Scientist: Which surface of the target does the binder cover?

Colleague: A mostly helical patch on a protein annotated as signal recognition particle, from Phyllobacterium. Several methionines lie across it, along with polar side chains and a short loop.

Scientist: The target sequence is: MKMMPKVLTAFTAIVLLMSAAKGDSLKSMTVASELGAIIASEEFCDLAFDQAAIEAFIEKHVDAADTGFAPTMNMMVESQKFQLNEMKGSAKTAHCAQIRRSAKVNHLIQ

The starting nanobody is: QVQLQESGGGLVQAGGSLRLSCAASGSDDPIQAAGWYRQAPGKQREFVAISYDENSQYAGSVKGRFTISRDNAKNTVYLQMNSLEPEDTAVYYCNVALGDGQYWGQGTQVTVSA

In silico complex, binder last:
């Protein structure tokens, strides 16, 4: 058996950095992807997010009529958690540094 | 009611290819996100691939060999599996976000012989 491809760390970090790139408003799918990755990392990175801030972020950026947001975010959280379980060492340190920065920029901590 | 129909599984020799399909019926809403997961006997289910918006992500063990795609006109999700290895043997499940819900297929068996 040949060695399998290694960790997906680099593209996960890239996804987390895309959070405000599209001007004044965000698509629900972008929010689901980005917030899902941040939420999936809460326990992994030993963080504790402000639950009211998460609600406020969703209310601000997601149209209430977009009923696909919740199931999409759930799928993103699940897929990210599987990928995080393979992340170790310096890759974990770099990932969690980016998660903390993204959470601070979006006011989910402090 | 939304139903998912998976197909395309079967027995294939190592190095071969299969294409899985997962067709959603019972809704006019487009698939917003779709993924594939797999479970080998005696193991926990693991992530394979996800497609959302215009992006895709893959488990490291399948990257470069598997491709997820969608045909929104048919509300169908595909998993092209190339260079199959015996370790890819599992029941494969599709999962989709459609309308306000999340739905799972019944699973299709993929068996890769040495």
């Amino acid at each position: 058996m040949k060695m399998m491809p290694k960790v997906l760390t680099a593209f996960t970090a890239i996804v987390l950095l895309m959070s405000a790139a599209k001007g004044d408003s965000l698509k629900s799918m972008t929010v689901a992807s980005e917030l899902g990755a941040i939420i999936a990392s809460e326990e992994f990175c030993d963080l504790a997010f402000d639950q009211a801030a998460i609600e406020a972020f969703i209310e601000k950026h997601v149209d209430a009529a977009d009923t696909g947001f919740a199931p999409t975010m759930n799928m993103m959280v699940e897929s990210q958690k599987f990928q995080l379980n393979e992340m170790k060492g310096s890759a974990k340190t770099a990932h969690c540094a980016q998660i903390r920065r993204s959470a601070k920029v979006n006011h989910l901590i402090q | 009611q939304v139903q998912l129909q998976e197909s395309g599984g079967g027995l294939v020799q190592a190095g071969g290819s299969l294409r899985l399909s997962c067709a959603a019926s019972g809704s006019d809403d487009p698939i917003q996100a779709a993924g594939w997961y797999r479970q080998a006997p005696g193991k926990q289910r693991e992530f394979v691939a996800i497609s959302y918006d215009e992006n895709s992500q893959y488990a490291g063990s399948v990257k470069g060999r598997f491709t997820i795609s969608r045909d929104n006109a048919k509300n169908t999700v595909y998993l092209q599996m190339n260079s199959l290895e015996p370790e890819d043997t599992a029941v494969y499940y599709c999962n989709v976000a459609l309308g306000d819900g999340q739905y799972w297929g019944q699973g299709t068996q993929v068996t890769v012989s040495a």

How do we judge a mutation?

Colleague: Structures and outcomes are all computed, not measured, with each mutation's effect inferred from how a model rates the predicted interface. Each round is compared with the working design, the best so far. Numbering runs sequentially along each chain, without an antibody scheme.

Scientist: What does glutamine 32 to leucine do, in the binder's CDR1?

Colleague: It is predicted to diminish binding sharply. Gln32 rests against the target's Gly68, whereas with leucine the model cannot place the binder reliably. Losing a polar tip beside the target's loop may matter, but there are no new contacts to check that against.

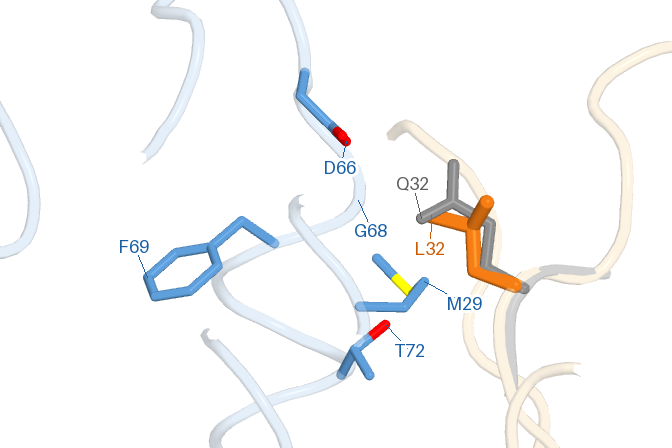
Glutamine 32 to leucine, overlaid on the earlier pose near the target's Gly68, with the old side chain gray, the new one orange and target residues blue. Throughout, dashed lines are the polar contacts of just the one model drawn; the description keeps to bonds found in a majority of the models.

Scientist: And glutamine 102 to glutamate, in CDR3?

Colleague: That comes out ahead in the prediction and becomes the working design. Glu102 keeps glutamine's contact with the target's Met75 and adds a hydrogen bond to its Asn74. Carboxylates are good acceptors, so that bond plausibly explains the gain, even as the binder's Ala33 loses contact with Thr72.

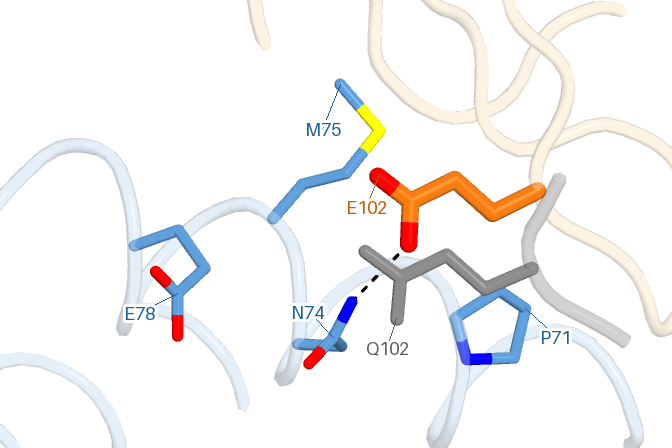
Glutamine 102 to glutamate, with the target's Asn74, Met75 and Glu78.

Scientist: What about tyrosine 52 to tryptophan in CDR2, with glycine 101 to tyrosine in CDR3?

Colleague: Predicted binding is improved, and both are carried forward. Trp52 lies against the target's Ser33 and Met76, as tyrosine does, and adds a hydrogen bond to Ser33. Position 101 only grazes Pro71 either way. Elsewhere, the binder's Ala33 regains Thr72, while its Gln32 and Gly99 hydrogen-bond to the target's backbone at Thr67 and Gly68, respectively. Tryptophan's broad ring suits a methionine surface, but the two mutations share the credit.

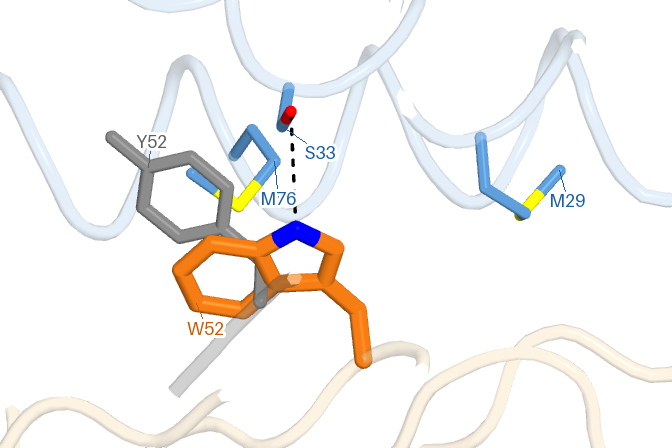
Tyrosine 52 to tryptophan, with the target's Met29, Ser33 and Met76.

Scientist: Suppose we change glutamine 32 to asparagine and glutamate 102 to leucine.

Colleague: The pair falls far behind in the prediction. Asparagine, one carbon shorter, loses the bond to the target's Thr67 and only brushes the nearby surface. Leu102 still touches Met75 and removes a negative charge near the target's Glu78, but its side chain cannot hydrogen-bond. Either mutation could be responsible.

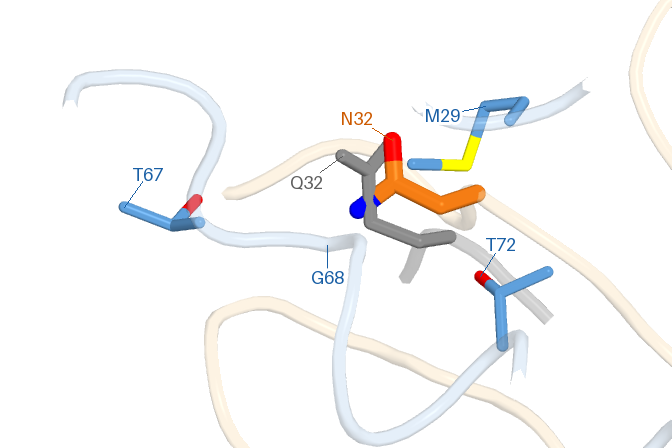
Glutamine 32 to asparagine, with the target's Met29, Thr67, Gly68 and Thr72.

Scientist: How do aspartate 53 to methionine and glutamine 57 to tryptophan fare, both in CDR2?

Colleague: Predicted binding is greatly reduced. In the working design, Asp53 touches the target's Met29, and Gln57 hydrogen-bonds to its Gln80 and Gln83. The variant has no trustworthy placement, so a poor fit of the larger, greasier side chains is only a guess.

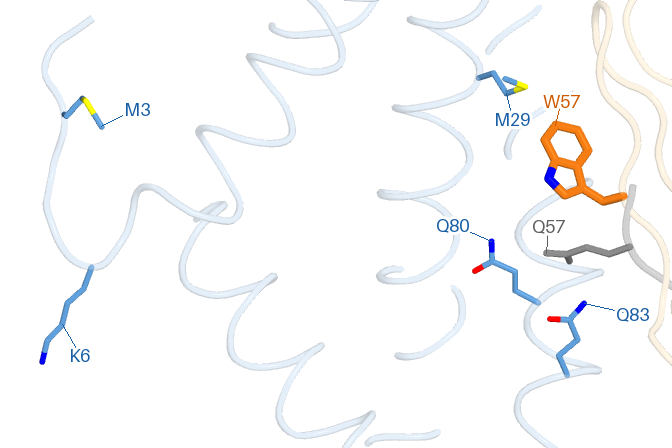
Glutamine 57 to tryptophan, with target residues including Gln80 and Gln83.

Scientist: And alanine 34 to leucine in CDR1, with valine 96 to tyrosine in CDR3?

Colleague: They come out behind in the prediction. Both positions only skim the target's Met75, before and after, so the added bulk buys no packing. The binder's Gln32 and Gly99 lose their bonds to the target's loop, which may reflect an indirect shift in the binder.

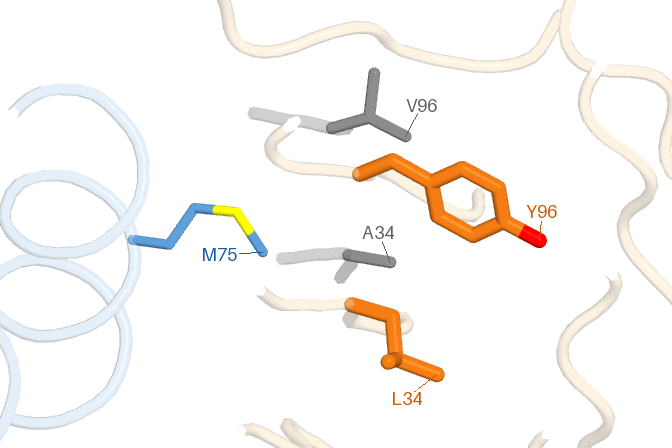
Alanine 34 to leucine and valine 96 to tyrosine, with the target's Met75.

Scientist: What if it's alanine 34 to valine, with tyrosine 101 to proline?

Colleague: That is predicted to diminish binding too. The two positions stay marginal to the target's Met75 and Pro71. The same two loop bonds go, although the binder's Asp100 gains a backbone bond to Thr67. Proline restricts backbone shape and might rearrange CDR3, but its effect isn't isolated.

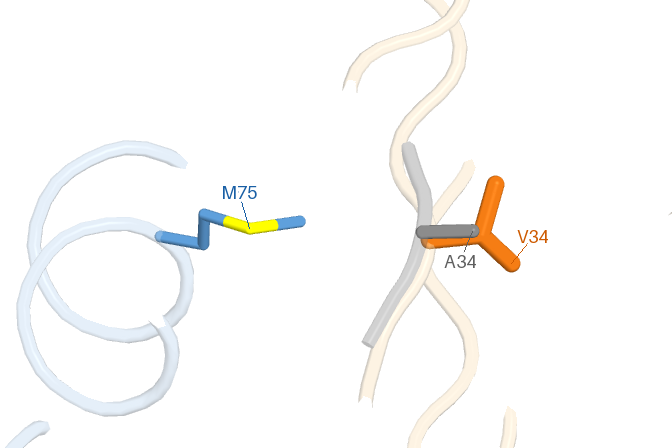
Alanine 34 to valine, with the target's Met75.

Scientist: What happens with alanine 33 to tryptophan and aspartate 53 to tyrosine?

Colleague: Predicted binding drops steeply. Ala33 sits against the target's Thr72 and Met75, and Asp53 against Met29. With two large rings there, the model finds no dependable arrangement. Crowding is plausible, especially where a lone methyl group already reaches the target.

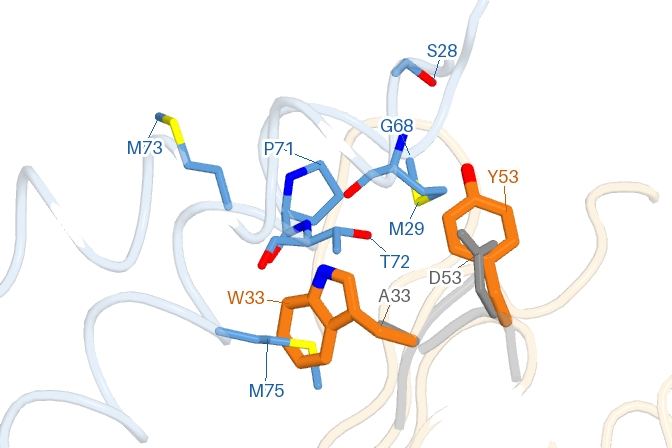
Alanine 33 to tryptophan and aspartate 53 to tyrosine, overlaid on the earlier pose near the target's Met29, Thr72 and Met75.

Scientist: And glutamine 57 to asparagine alone?

Colleague: Predicted binding is essentially unchanged, and we keep glutamine. The shorter amide gives up the hydrogen bonds to the target's Gln80 and Gln83, so those seem dispensable here. The binder's Arg45 also loses a salt bridge to Glu78, while Glu102 is no longer close to that negative charge, so some effects may cancel.

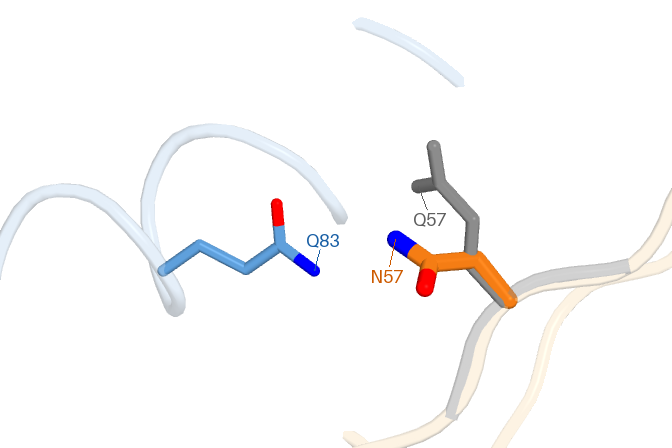
Glutamine 57 to asparagine, with the old binder overlaid on the new pose beside the target's Gln83.

Scientist: How about tyrosine 58 to glycine in CDR2, with valine 96 to isoleucine?

Colleague: The prediction is about level, so the working design stays. Tyr58 has no consistent target contact, and glycine only grazes Gln83. Position 96 remains at the fringe of the target's Met75. Neither side chain appears to contribute much to the interface.

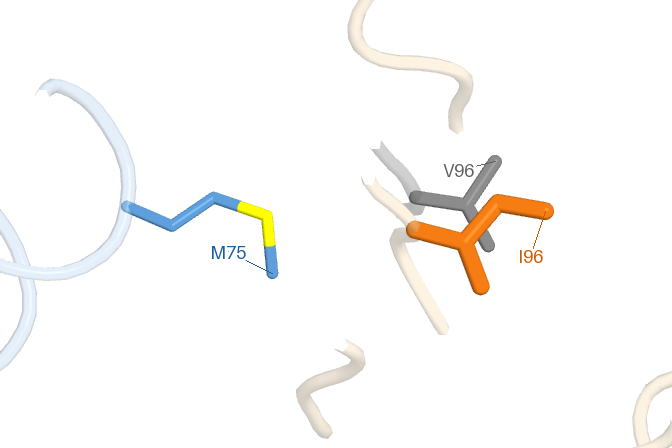
Valine 96 to isoleucine, with the target's Met75.

Scientist: What of tryptophan 52 to methionine, with glutamine 57 to threonine?

Colleague: Together they are predicted to diminish binding substantially. Met52 still meets the target's Ser33 and Met76 and reaches Thr72, but loses the hydrogen bond to Ser33. Thr57 loses the bonds to Gln80 and Gln83, and the binder's Ile50 slips off Met76. Since asparagine sheds those same bonds at 57 without penalty, I suspect the missing ring, though threonine could contribute.

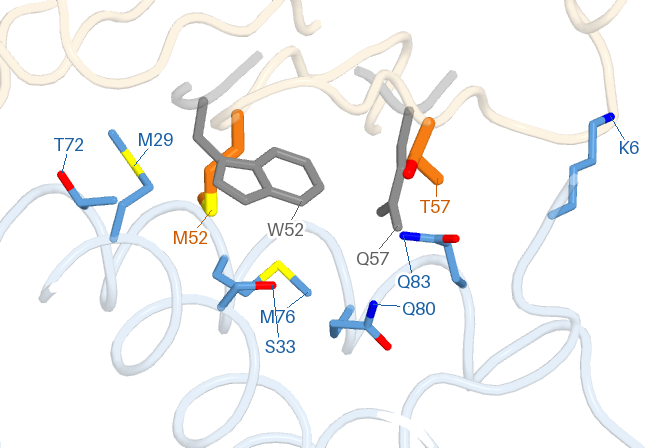
Tryptophan 52 to methionine and glutamine 57 to threonine, with target residues including Ser33, Met76 and Gln83.

Scientist: And isoleucine 50 to alanine in CDR2, with tyrosine 101 to aspartate?

Colleague: This variant lands far behind in the prediction. Ile50 spans the target's Met75, Met76 and Ser79, and alanine holds none of them. Position 101 stays peripheral to Pro71. Lost hydrophobic packing in the middle of the site is the likelier cause, although the new charge isn't tested separately.

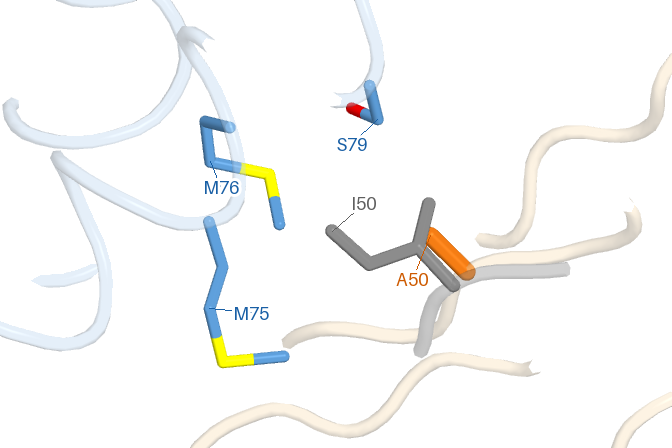
Isoleucine 50 to alanine, with the target's Met75, Met76 and Ser79.

Scientist: What does glutamate 102 to tyrosine do?

Colleague: Predicted binding is much reduced. The ring touches the target's Pro71, Asn74 and Met75 and removes the like-charge pairing with Glu78, which sounds attractive. But the binder's Gln32 and Gly99 lose their loop bonds, as in the Leu102 variant for Gly99. Perhaps the position suits a flexible polar side chain; more contact alone doesn't help.

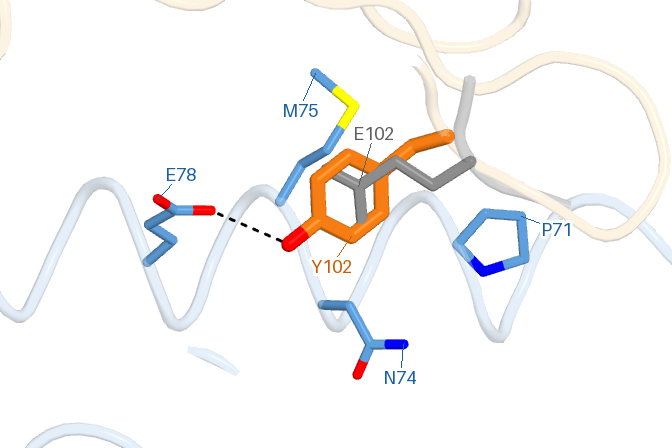
Glutamate 102 to tyrosine, with the target's Pro71, Asn74, Met75 and Glu78.

Scientist: And serine 56 to lysine in CDR2, with tyrosine 101 to methionine?

Colleague: They leave predicted binding about where it is, and neither is kept. Position 56 stays clear of the target, and 101 still only brushes Pro71, so its ring seems optional. The loop bonds from the binder's Gln32 and Gly99 vanish here too, so their loss cannot by itself explain the earlier setbacks.

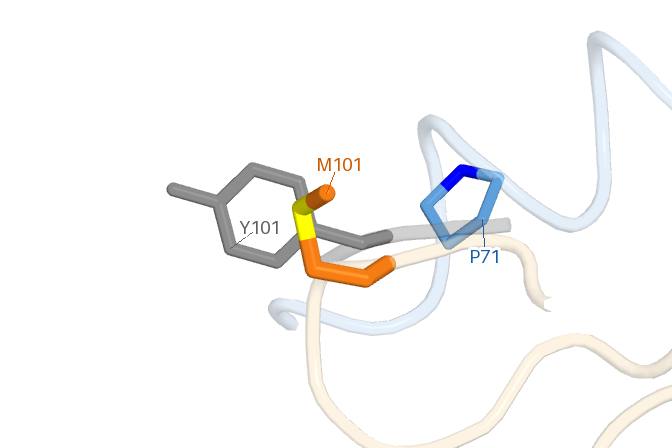
Tyrosine 101 to methionine, with the target's Pro71.

Scientist: What about glutamine 32 to arginine, with alanine 33 to valine?

Colleague: The pair is predicted to boost binding and joins the working design. Arg32 trades glutamine's contacts with the target's Thr67 and Gly68 for a salt bridge to Asp66 and a hydrogen bond to Ser28. Val33 keeps Thr72 and Met75 and adds Met76. The binder's Trp52 gains Met29 but loses its Ser33 bond, and Asp100 gains a hydrogen bond to Thr67. A long cation reaching an acid and a modest hydrophobe filling space both make sense, and either could drive the gain.

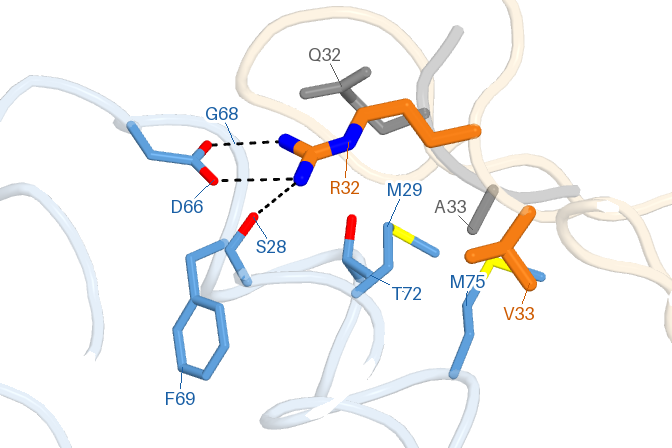
Glutamine 32 to arginine and alanine 33 to valine, with target residues including Ser28, Asp66, Thr72 and Met75.

Scientist: How do glutamine 57 to aspartate and, in CDR3, aspartate 100 to threonine compare?

Colleague: They come out behind in the prediction. Asp57 loses the bonds to the target's Gln80 and Gln83. Thr100 still rests on Thr67 but no longer hydrogen-bonds to it. Both sites give up polar contacts, and I can't divide the cost between them.

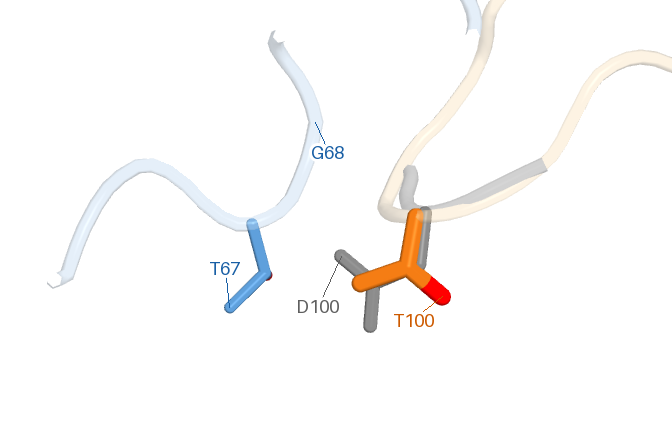
Aspartate 100 to threonine, with the target's Thr67 and Gly68.

Scientist: And alanine 34 to leucine by itself?

Colleague: There is no real change in predicted binding, so alanine stays. Leucine, like alanine, hardly reaches the target's Met75. That points toward Tyr96 as the trouble in their earlier pairing, though the working design now differs.

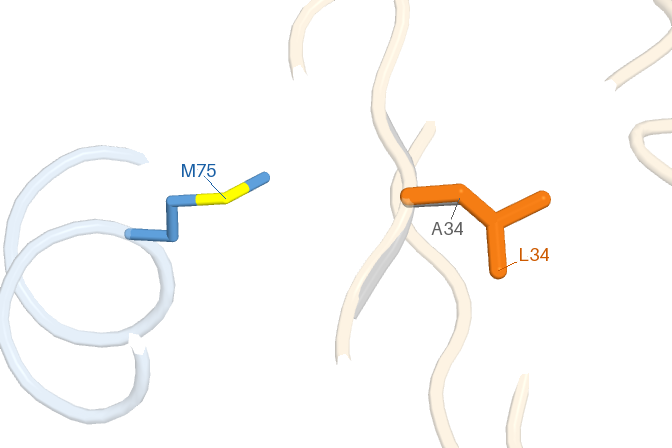
Alanine 34 to leucine, with the target's Met75.

Scientist: What about glutamine 57 to isoleucine, with asparagine 95 to glycine at the base of CDR3?

Colleague: Predicted binding suffers badly. Ile57 leans on the target's Gln83 but cannot make glutamine's hydrogen bonds, and Gly95 gives up most of asparagine's contact with Met75. The binder's Tyr37 also leaves Phe82 and bonds to Ser79. Removing a side chain may unsettle the central packing, but isoleucine could share the blame.

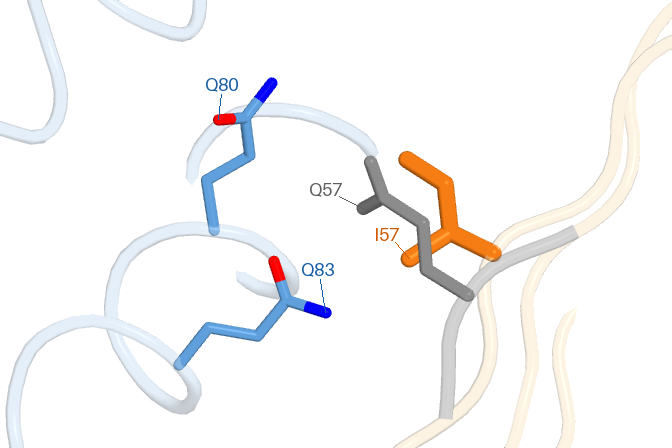
Glutamine 57 to isoleucine, with the target's Gln80 and Gln83.

Scientist: And glutamine 57 to asparagine, with aspartate 100 to phenylalanine?

Colleague: That comes out far behind in the prediction. Asn57 keeps a hydrogen bond to the target's Gln83 but not Gln80, while Phe100 touches Thr67 without bonding to it. Asparagine alone is neutral on an earlier design, so suspicion falls on the hydrophobic ring replacing a carboxylate beside this polar loop.

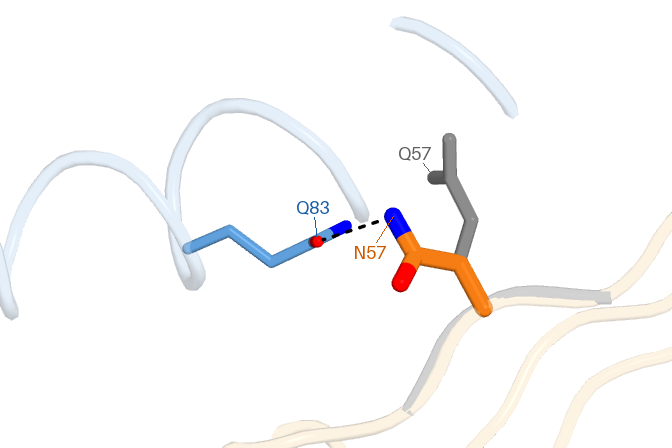
Glutamine 57 to asparagine, with the old binder overlaid on the new pose next to the target's Gln83.

Scientist: Which design is best overall?

Colleague: The one carrying Arg32, Val33, Trp52, Tyr101 and Glu102. It comes out far ahead of the start in the prediction, with a confidently modelled interface.

Its sequence is: QVQLQESGGGLVQAGGSLRLSCAASGSDDPIRVAGWYRQAPGKQREFVAISWDENSQYAGSVKGRFTISRDNAKNTVYLQMNSLEPEDTAVYYCNVALGDYEYWGQGTQVTVSA

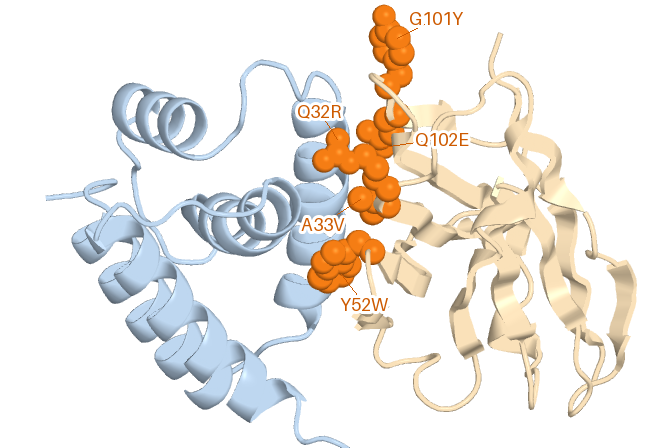
The final complex, with the target pale blue, the binder pale orange and the side chains that differ from the start as orange spheres.

Scientist: So what does this target want from a binder?

Colleague: The predictions favor a hydrophobic center with polar edges. The binder's Val33, Ile50 and Trp52 cover the target's Met75, Met76 and Met29, supported by Asn95 on Met75 and Ala97 on Pro71. Framework residues Tyr37 and Phe47 cover Phe82, though neither is varied here.

At the edges, they favor a long positive side chain at binder position 32 for the target's Asp66 and Ser28, and carboxylates at 100 and 102 for Thr67 and Asn74. An amide suits 57, facing Gln83. Positions 34, 56, 58, 96 and 101 make little contact and accept some substitutions.

They disfavor leucine at 32 and tyrosine at 102. On the weaker evidence of paired mutations, also avoid shortening 32, trimming 50 or 95, removing the ring at 52, and putting large rings at 33, 53, 57, 96 or 100.